User: The target is the MTTase N-terminal domain of ribosomal protein uS12 methylthiotransferase RimO from Bacteroides fragilis.

Target sequence: KTIDIITLGCSKNLVDSEQLMRQLEEAGYDVTHDSEKPTGEIAVINTCGFIGDAKEESINMILEFAQEKEEGNLEKLFVMGCLSERYLKELAIEIPQVDKFYGKFNWKGLLQDLGKAYH

Starting nanobody, numbered sequentially along the chain: EVKLVESGGGLVQPGGSLRLSCAASGGVARRRGIGWYRQTPGKQRDLVADIWNDGGINYGDSVKGRFTISRDNTKNTVYLQMNSLKPEDTAVYYCARKFFLNLGGVETVISYWGQGTQVTVSS

Predicted starting complex, target first:
């Protein structure tokens, strides 16, 4: 029941991640923040796509975790945030290891989907 | 892998050879590749050679016929064999993991850069 939350980009994304982490902890998950590699069964990457360096950082992080999932070190991989919202269609085609892409403020949908995966 | 590790740089006389190595995984995406770039002070990084997971290989015009890029998948390593070296080949050489995709209708290459290794060709 451990979820890794990876926060990329600006301080606004950090605020969004902290709200998500609080909700997940209230729902009974053990939450780890900003690990370089998966520590639990589920990872959620909160992305940024407006600044060039942050775009590259976000896509590289998604690719790293996608590789971990392909190797069996991670069961579920989710991506949210503004990069995900802006490029959902293209990223889903190019990185099929990601289980679902969410928009910038769709953490409620994420919580519902996690409830289905883990009770 | 977390980090690209370049090796094999050094000082060599004109006409000599060096082999650069980049320890890097091939990744899961068909549109991934590994490239070698070089940079002299005050200039942008120039593509030297790249090799893609689909088998594609490209060389910069100034190194064609002298440099060869290759991959050993059992060691997760990409090599750049540099023969007939010239003083103008002097530069910092960077290995890069590359991912090619179309973002919003724009063909984009996302790069993850290594630390670089110095190659100096001098008498």
């Amino acid at each position: 029941k451990t979820i890794d939350i990876i926060t990329l980009g600006c301080s606004k994304n950090l605020v969004d991640s902290e709200q998500l982490m609080r909700q997940l902890e209230e729902a009974g998950y053990d939450v780890t923040h900003d690990s370089e590699k998966p520590t639990g069964e589920i990872a959620v990457i909160n992305t940024c796509g407006f600044i060039g360096d942050a775009k590259e950082e976000s896509i590289n992080m998604i690719l790293e975790f996608a590789q971990e999932k392909e190797e069996g070190n991670l069961e579920k991989l989710f991506v949210m945030g503004c990069l995900s919202e802006r490029y959902l269609k293209e990223l889903a085609i190019e990185i099929p290891q990601v289980d679902k892409f969410y928009g910038k403020f769709n953490w409620k949908g994420l919580l519902q989907d996690l409830g289905k995966a883990y009770h | 892998e977390v980090k690209l590790v370049e090796s094999g740089g050094g000082l060599v006389q004109p006409g000599g050879s060096l082999r650069l190595s980049c320890a890097a995984s091939g990744g899961v995406a068909r549109r991934r590749g590994i490239g070698w770039y070089r940079q002299t002070p005050g200039k942008q990084r120039d593509l030297v050679a790249d090799i893609w997971n689909d088998g594609g290989i490209n060389y910069g015009d100034s190194v064609k016929g002298r440099f060869t890029i290759s991959r050993d998948n059992t060691k997760n390593t990409v090599y750049l064999q540099m023969n007939s070296l010239k003083p103008e080949d002097t530069a910092v050489y960077y290995c890069a993991r590359k991912f090619f995709l179309n973002l919003g209708g724009v063909e984009t290459v996302i790069s993850y850069w290594g630390q670089g290794t110095q190659v100096t060709v001098s008498s």

Every structure and outcome here is predicted, with no measured binding data involved.

How does R32T affect the binder's recognition of the target?

Expert: Predicted recognition improves, and this variant becomes the reference, the design that subsequent steps build on. Neither arginine nor threonine at this CDR1 position keeps a target contact, so the benefit is probably indirect. Elsewhere, the binder's Ala29 backbone gains a hydrogen bond to target Gln97, and its Leu103 settles against target Glu90.

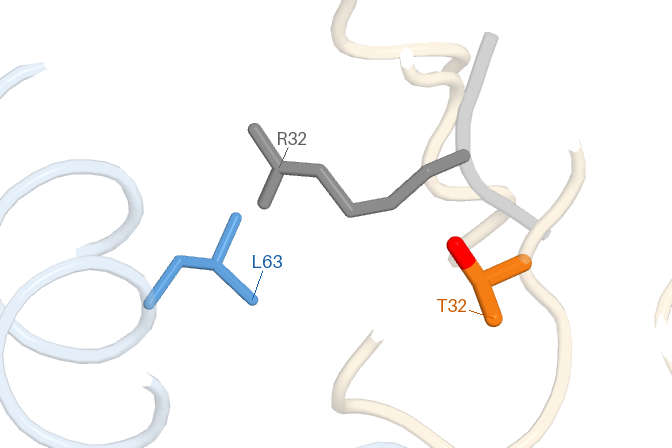
R32T is shown with the old side chain gray, the new one orange and target Leu63 blue. Each close-up shows one of several predicted models, with close polar atoms joined by dashes; the text counts only contacts that most of the models share.

User: Does F100L make the binder less effective?

Expert: No, it is predicted to be more effective, and F100L joins the reference. Both side chains at this CDR3 position only graze target Glu94. The binder's Ile110 gains packing against target Ile59, so the smaller leucine may help the loop settle.

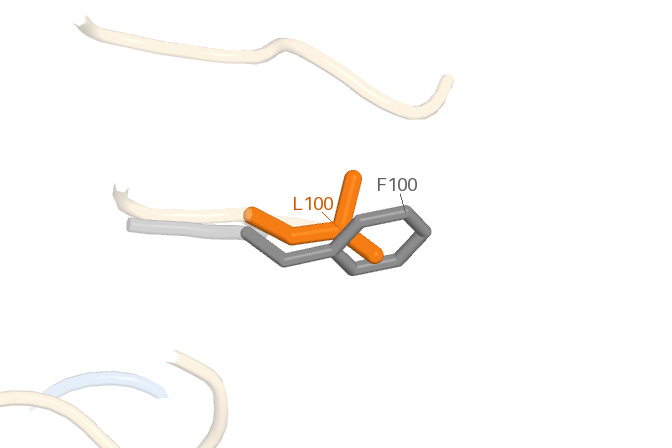
F100L is shown with no target residue close enough to draw.

User: Up, down or flat: what does L103V/G104M do to binding?

Expert: Sharply down in the prediction, so the reference stands. In CDR3, Leu103 rests against target Ile59, Tyr87 and Leu91, while Gly104 skims target Tyr87 and Glu90. The variant has no reliable bound arrangement. Valine may fall short of that hydrophobic patch, or methionine may crowd it.

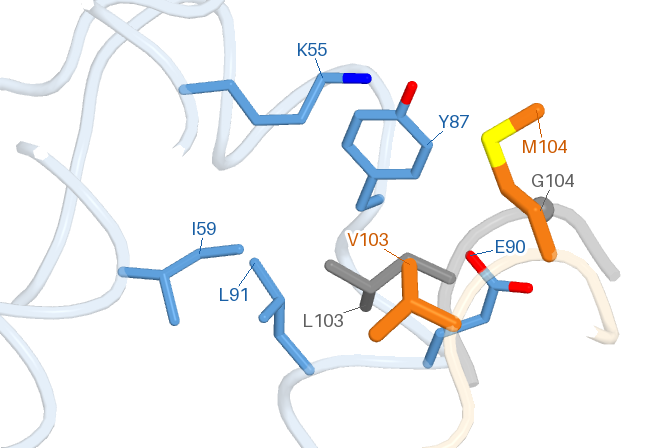
L103V/G104M is shown with target Lys55, Ile59, Tyr87, Glu90 and Leu91.

User: Were the binder to carry I110Y, how would it fare?

Expert: Likely on par with the reference, which stays unchanged. Ile110 in CDR3 lies against target Glu56, Ile59 and Leu63. Tyrosine keeps those contacts, reaches target Asn60 and hydrogen-bonds to Glu56. However, the binder's Glu1, Gly26 and Ala29 lose backbone hydrogen bonds to the target, perhaps cancelling the gain.

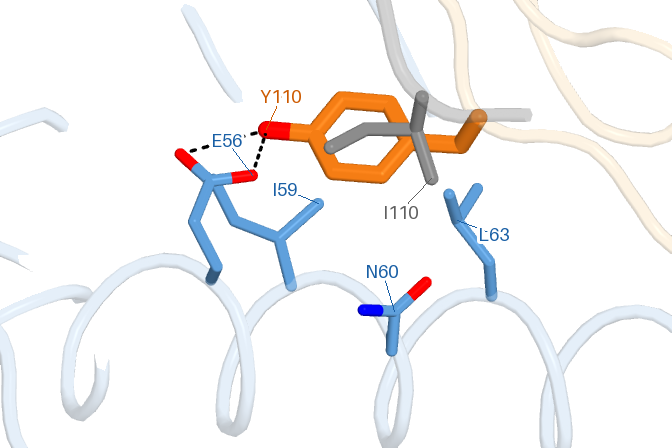
I110Y is shown with target Glu56, Ile59, Asn60 and Leu63.

User: What effect does R31Y/I110H have on recognition?

Expert: Predicted recognition suffers greatly. In CDR1, Arg31 forms a salt bridge with target Glu94, whereas tyrosine finds no lasting partner. The binder's Asn102 also loses its backbone hydrogen bond to Glu94. Its His110 still meets target Ile59 and Leu63, trading Glu56 packing for a hydrogen bond to Asn60. The lost charge pair is a plausible cause, though neither substitution is isolated.

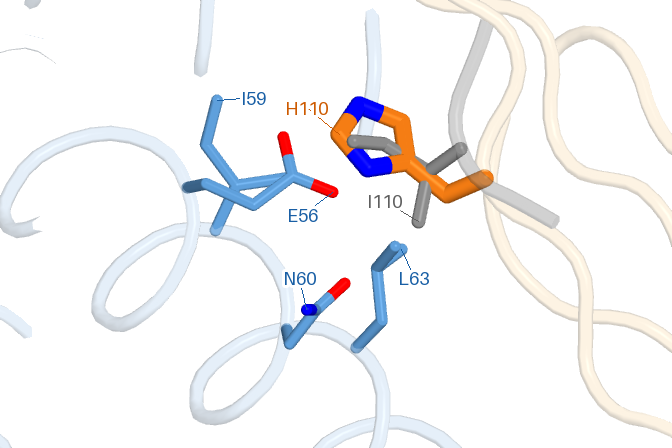
I110H is shown with target Glu56, Ile59, Asn60 and Leu63.

User: Does Y112S render the binder less effective?

Expert: Yes, far less effective by prediction. Tyr112 in CDR3 hydrogen-bonds to the backbone of target Asn60 and leans on target Glu64. With serine, the binder cannot be placed with confidence. Serine keeps a hydroxyl but presumably lacks the ring's reach and packing surface.

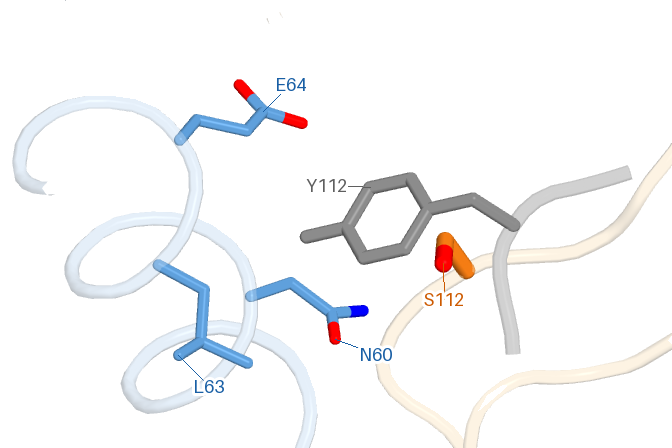
Y112S is shown with target Asn60, Leu63 and Glu64.

User: Is binding up, down or flat with L100R?

Expert: Computed binding goes far down. Like leucine, arginine only brushes target Glu94, so the local contacts do not explain it. The binder's Glu1 and Val2 lose contacts with target Lys37, Glu71 and Gln67, while new ones include a salt bridge from binder Glu107 to target Lys55. This suggests an unfavorable shift in how the binder sits.

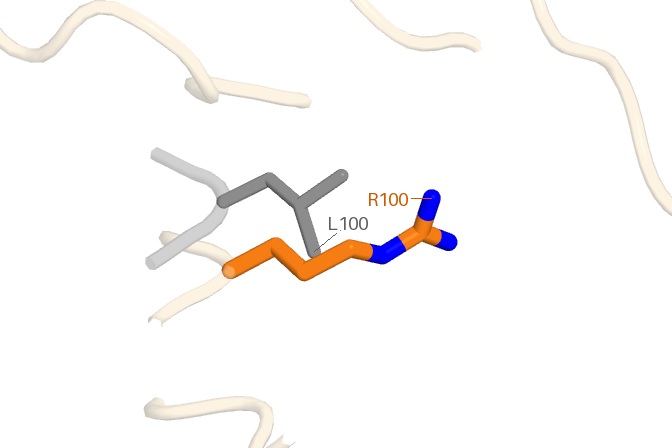
L100R is shown with no target residue near enough to include.

User: How would T108I/I110A fare against the reference?

Expert: Likely much worse. In CDR3, Thr108 has no stable contact and isoleucine reaches target Ile59, but Ala110 only skims the helix that Ile110 covers. The salt bridge from binder Arg31 to target Glu94 also disappears. The added packing probably cannot make up for the bulk lost at 110.

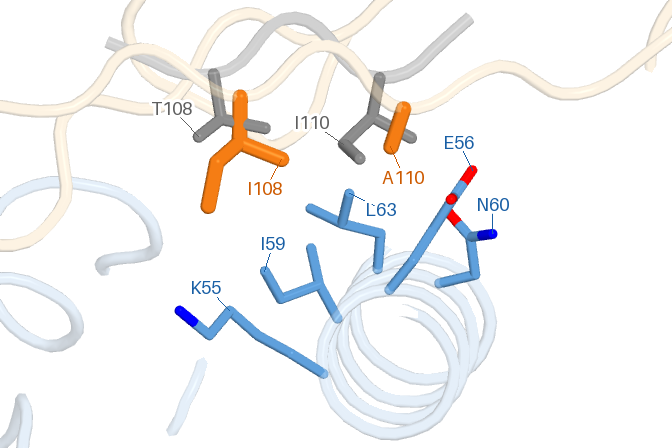
T108I/I110A is shown with target Lys55, Glu56, Ile59, Asn60 and Leu63.

User: How does recognition respond to G104L/Y112A?

Expert: It is predicted to suffer badly, and no convincing complex emerges. Alanine removes the ring and hydroxyl that meet target Glu64 and Asn60, while leucine adds bulk where glycine passes target Tyr87 and Glu90. Either could be responsible.

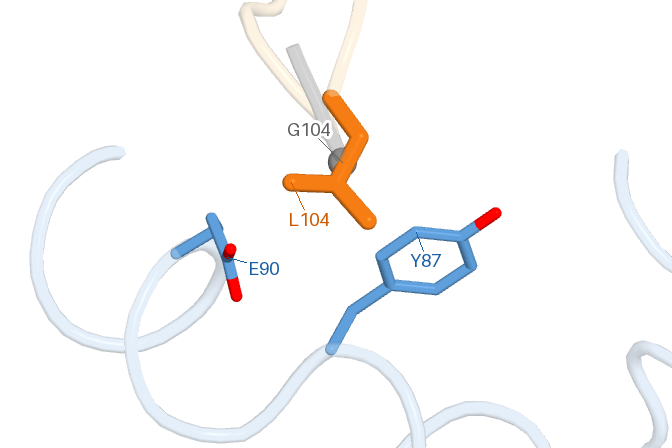
G104L is shown with target Tyr87 and Glu90.

User: Does L101K leave the binder less effective?

Expert: Yes, it is expected to be far less effective, with no dependable docking. Leu101 in CDR3 nestles against target Ile59, Glu94 and Ile95. Although lysine could in principle pair with the glutamate, placing its charge beside the isoleucines is probably too costly.

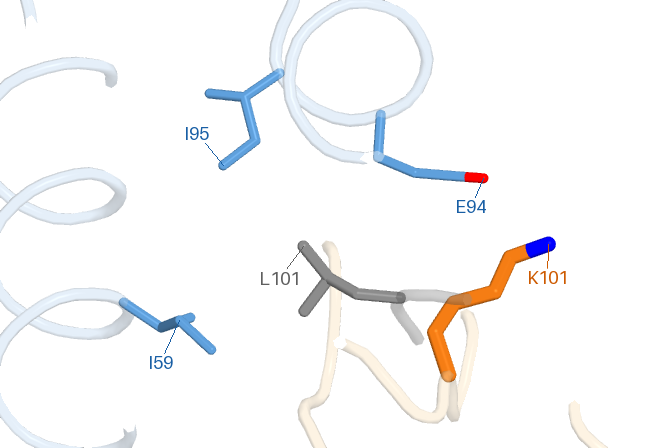
L101K is shown with target Ile59, Glu94 and Ile95.

User: Up, down or flat for Y112K?

Expert: Steeply down in modelled binding, with the binder's placement uncertain. Lysine has length and a charge that complements target Glu64, yet apparently cannot replace tyrosine's flat ring against that residue or its hydrogen bond to target Asn60.

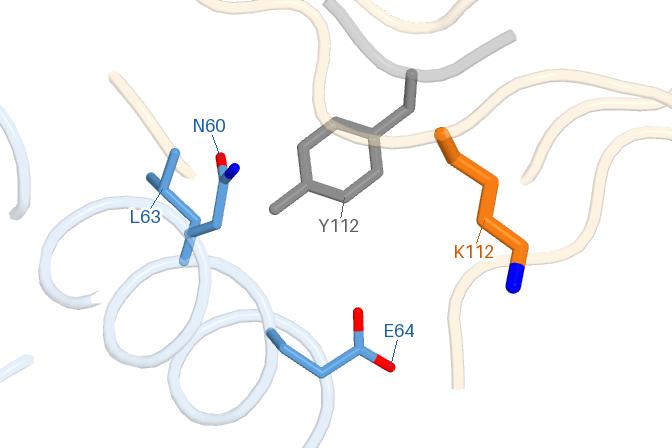
Y112K is shown with target Asn60, Leu63 and Glu64.

User: If the binder carried G56T/I110Y, how would it compare?

Expert: Likely better than the reference, and both substitutions are carried forward. Tyr110 covers target Glu56, Ile59 and Leu63, as isoleucine does. Binder position 56, in CDR2, has no persistent contact as glycine or threonine. Since I110Y alone is neutral, Thr56 appears to make the difference, at least alongside Tyr110. The contacts do not show why, and some are lost, including binder Leu101 against target Glu94.

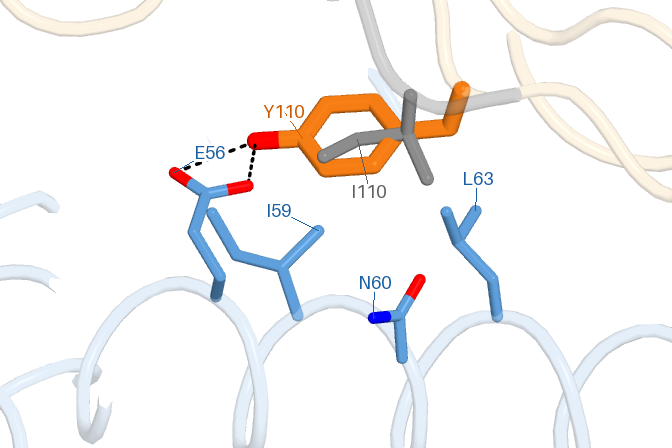
I110Y is shown with target Glu56, Ile59, Asn60 and Leu63.

User: What does G105F mean for recognition?

Expert: Predicted recognition suffers severely. Gly105 in CDR3 lightly touches target Glu90, and phenylalanine gains no steady contact despite its size. The loop may need glycine's backbone freedom here.

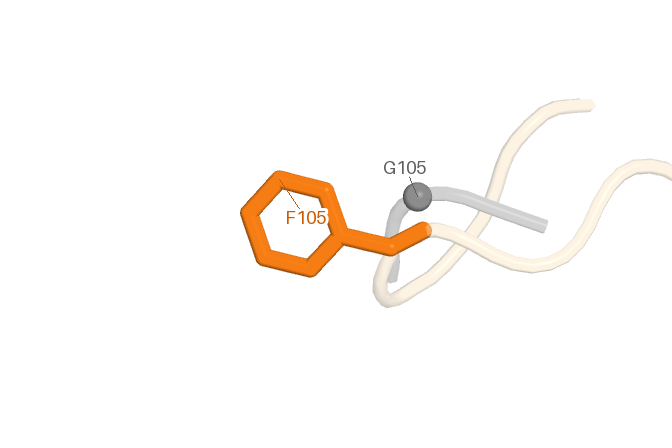
G105F is shown with no target residue within drawing range.

User: Is the binder less effective with A29D/Y112H?

Expert: Yes, far less in the prediction. Asp29 in CDR1 loses alanine's backbone hydrogen bond to target Gln97. Binder His112 still hydrogen-bonds to target Asn60 and lies against Leu63 and Glu64, but the binder's Glu1, Val2 and Gly26 lose contacts with target Glu71 and Gln67. The effects of the two substitutions cannot be separated.

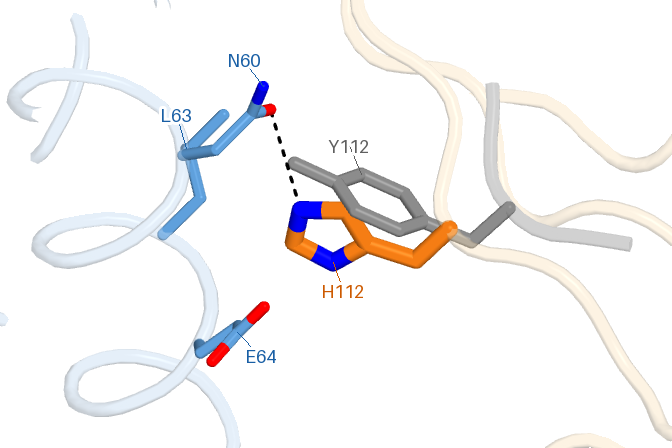
Y112H is shown with target Asn60, Leu63 and Glu64.

User: Does A29Y send binding up, down or leave it flat?

Expert: Far down, as computed, with no trustworthy bound structure. Binder Ala29 approaches target Gln97 closely enough for a backbone hydrogen bond, so there may be no room for an aromatic ring.

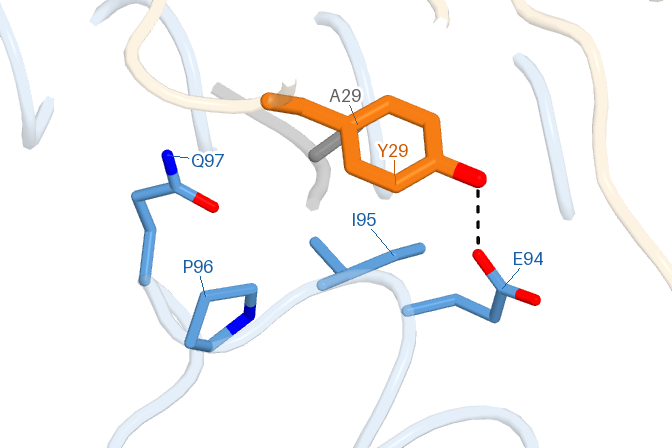
A29Y is shown with target Glu94, Ile95, Pro96 and Gln97.

User: How would a binder carrying R97L fare?

Expert: Likely worse than the reference. Neither residue at this CDR3 position holds a target contact. Binder Arg30 gains packing against target Ile93, but binder Ala29 loses its bond to target Gln97, hinting that the arginine helps position CDR1.

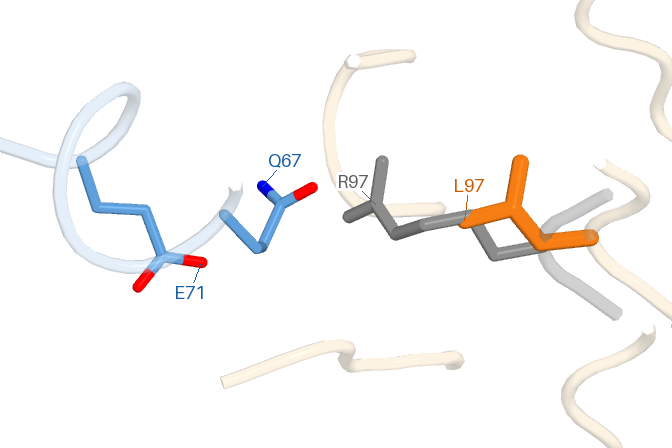
R97L is shown with target Gln67 and Glu71.

User: How does V28M/Y112S affect recognition?

Expert: Modelled recognition suffers heavily. Val28 in CDR1 sits against target Ala66, Gln67, Glu70 and Gln97, and methionine exchanges Glu70 for Leu63. Binder Ser112 loses tyrosine's hold on target Asn60. Y112S alone is very damaging in an earlier reference, so methionine need not be at fault.

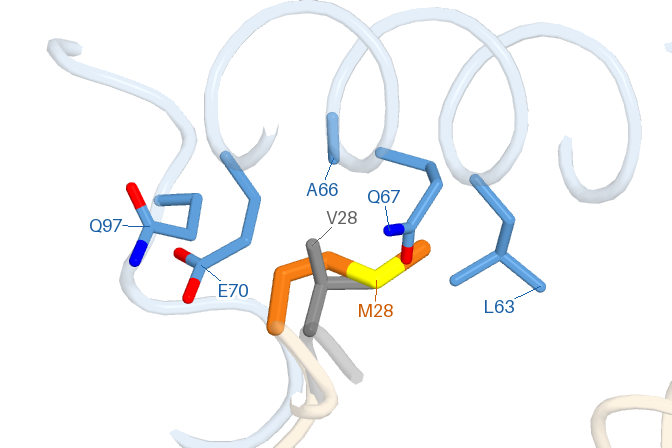
V28M is shown with target Leu63, Ala66, Gln67, Glu70 and Gln97.

User: Does R30P/Y112G make the binder less effective?

Expert: Yes, predicted binding is much poorer, with no well-defined complex. Arg30 in CDR1 engages target Glu94 through packing, a salt bridge and a hydrogen bond between backbones. Proline lacks both the charge and the backbone NH, while glycine at 112 removes the side chain that meets target Asn60. Both may contribute.

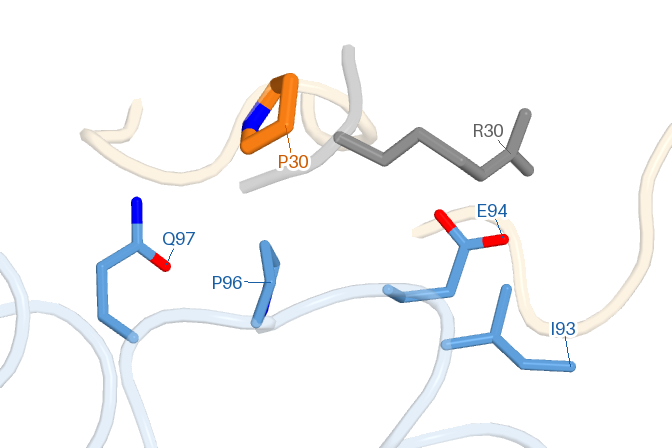
R30P is shown with target Ile93, Glu94, Pro96 and Gln97.

User: Which design is best overall?

Expert: The one carrying R32T/G56T/F100L/I110Y, which is predicted to bind far better than the start and has a confidently modelled interface.

Its sequence: EVKLVESGGGLVQPGGSLRLSCAASGGVARRTGIGWYRQTPGKQRDLVADIWNDGTINYGDSVKGRFTISRDNTKNTVYLQMNSLKPEDTAVYYCARKFLLNLGGVETVYSYWGQGTQVTVSS

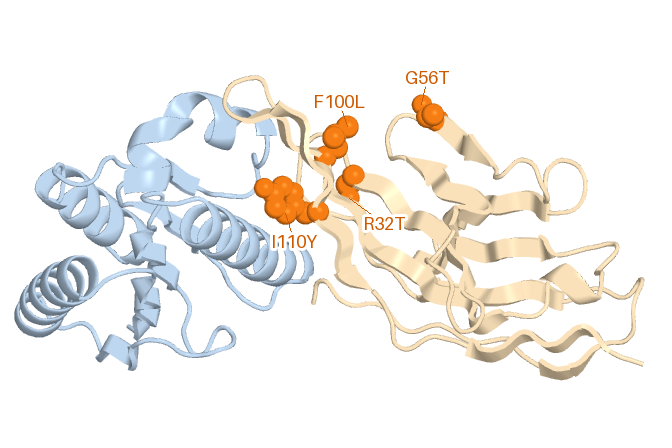
The final complex is shown with the target pale blue, the binder pale orange and side chains that differ from the start as orange spheres.

User: What does this target want from a binder?

Expert: The predictions favor a hydrophobic CDR3 face, with binder Phe99 on target Leu63, Leu101 on target Ile95, and Leu103 on target Ile59, Tyr87 and Leu91. Binder position 110 suits isoleucine or tyrosine, and position 112 favors tyrosine against target Asn60, since every variant replacing it fares far worse.

In CDR1, the favored design pairs the positive Arg30 and Arg31 with target Glu94 and keeps the compact Val28 and Ala29 beside target Gln97. The binder's Thr32, Leu100 and apparently Thr56 help with little or no direct contact.

The predictions argue against positive charge at binder positions 100 and 101, aromatic bulk at 29 and 105, and leucine at 97. Shrinking 103 or 110, enlarging Gly104 and replacing Arg30 or Arg31 also look unfavorable, though that evidence comes only from paired substitutions.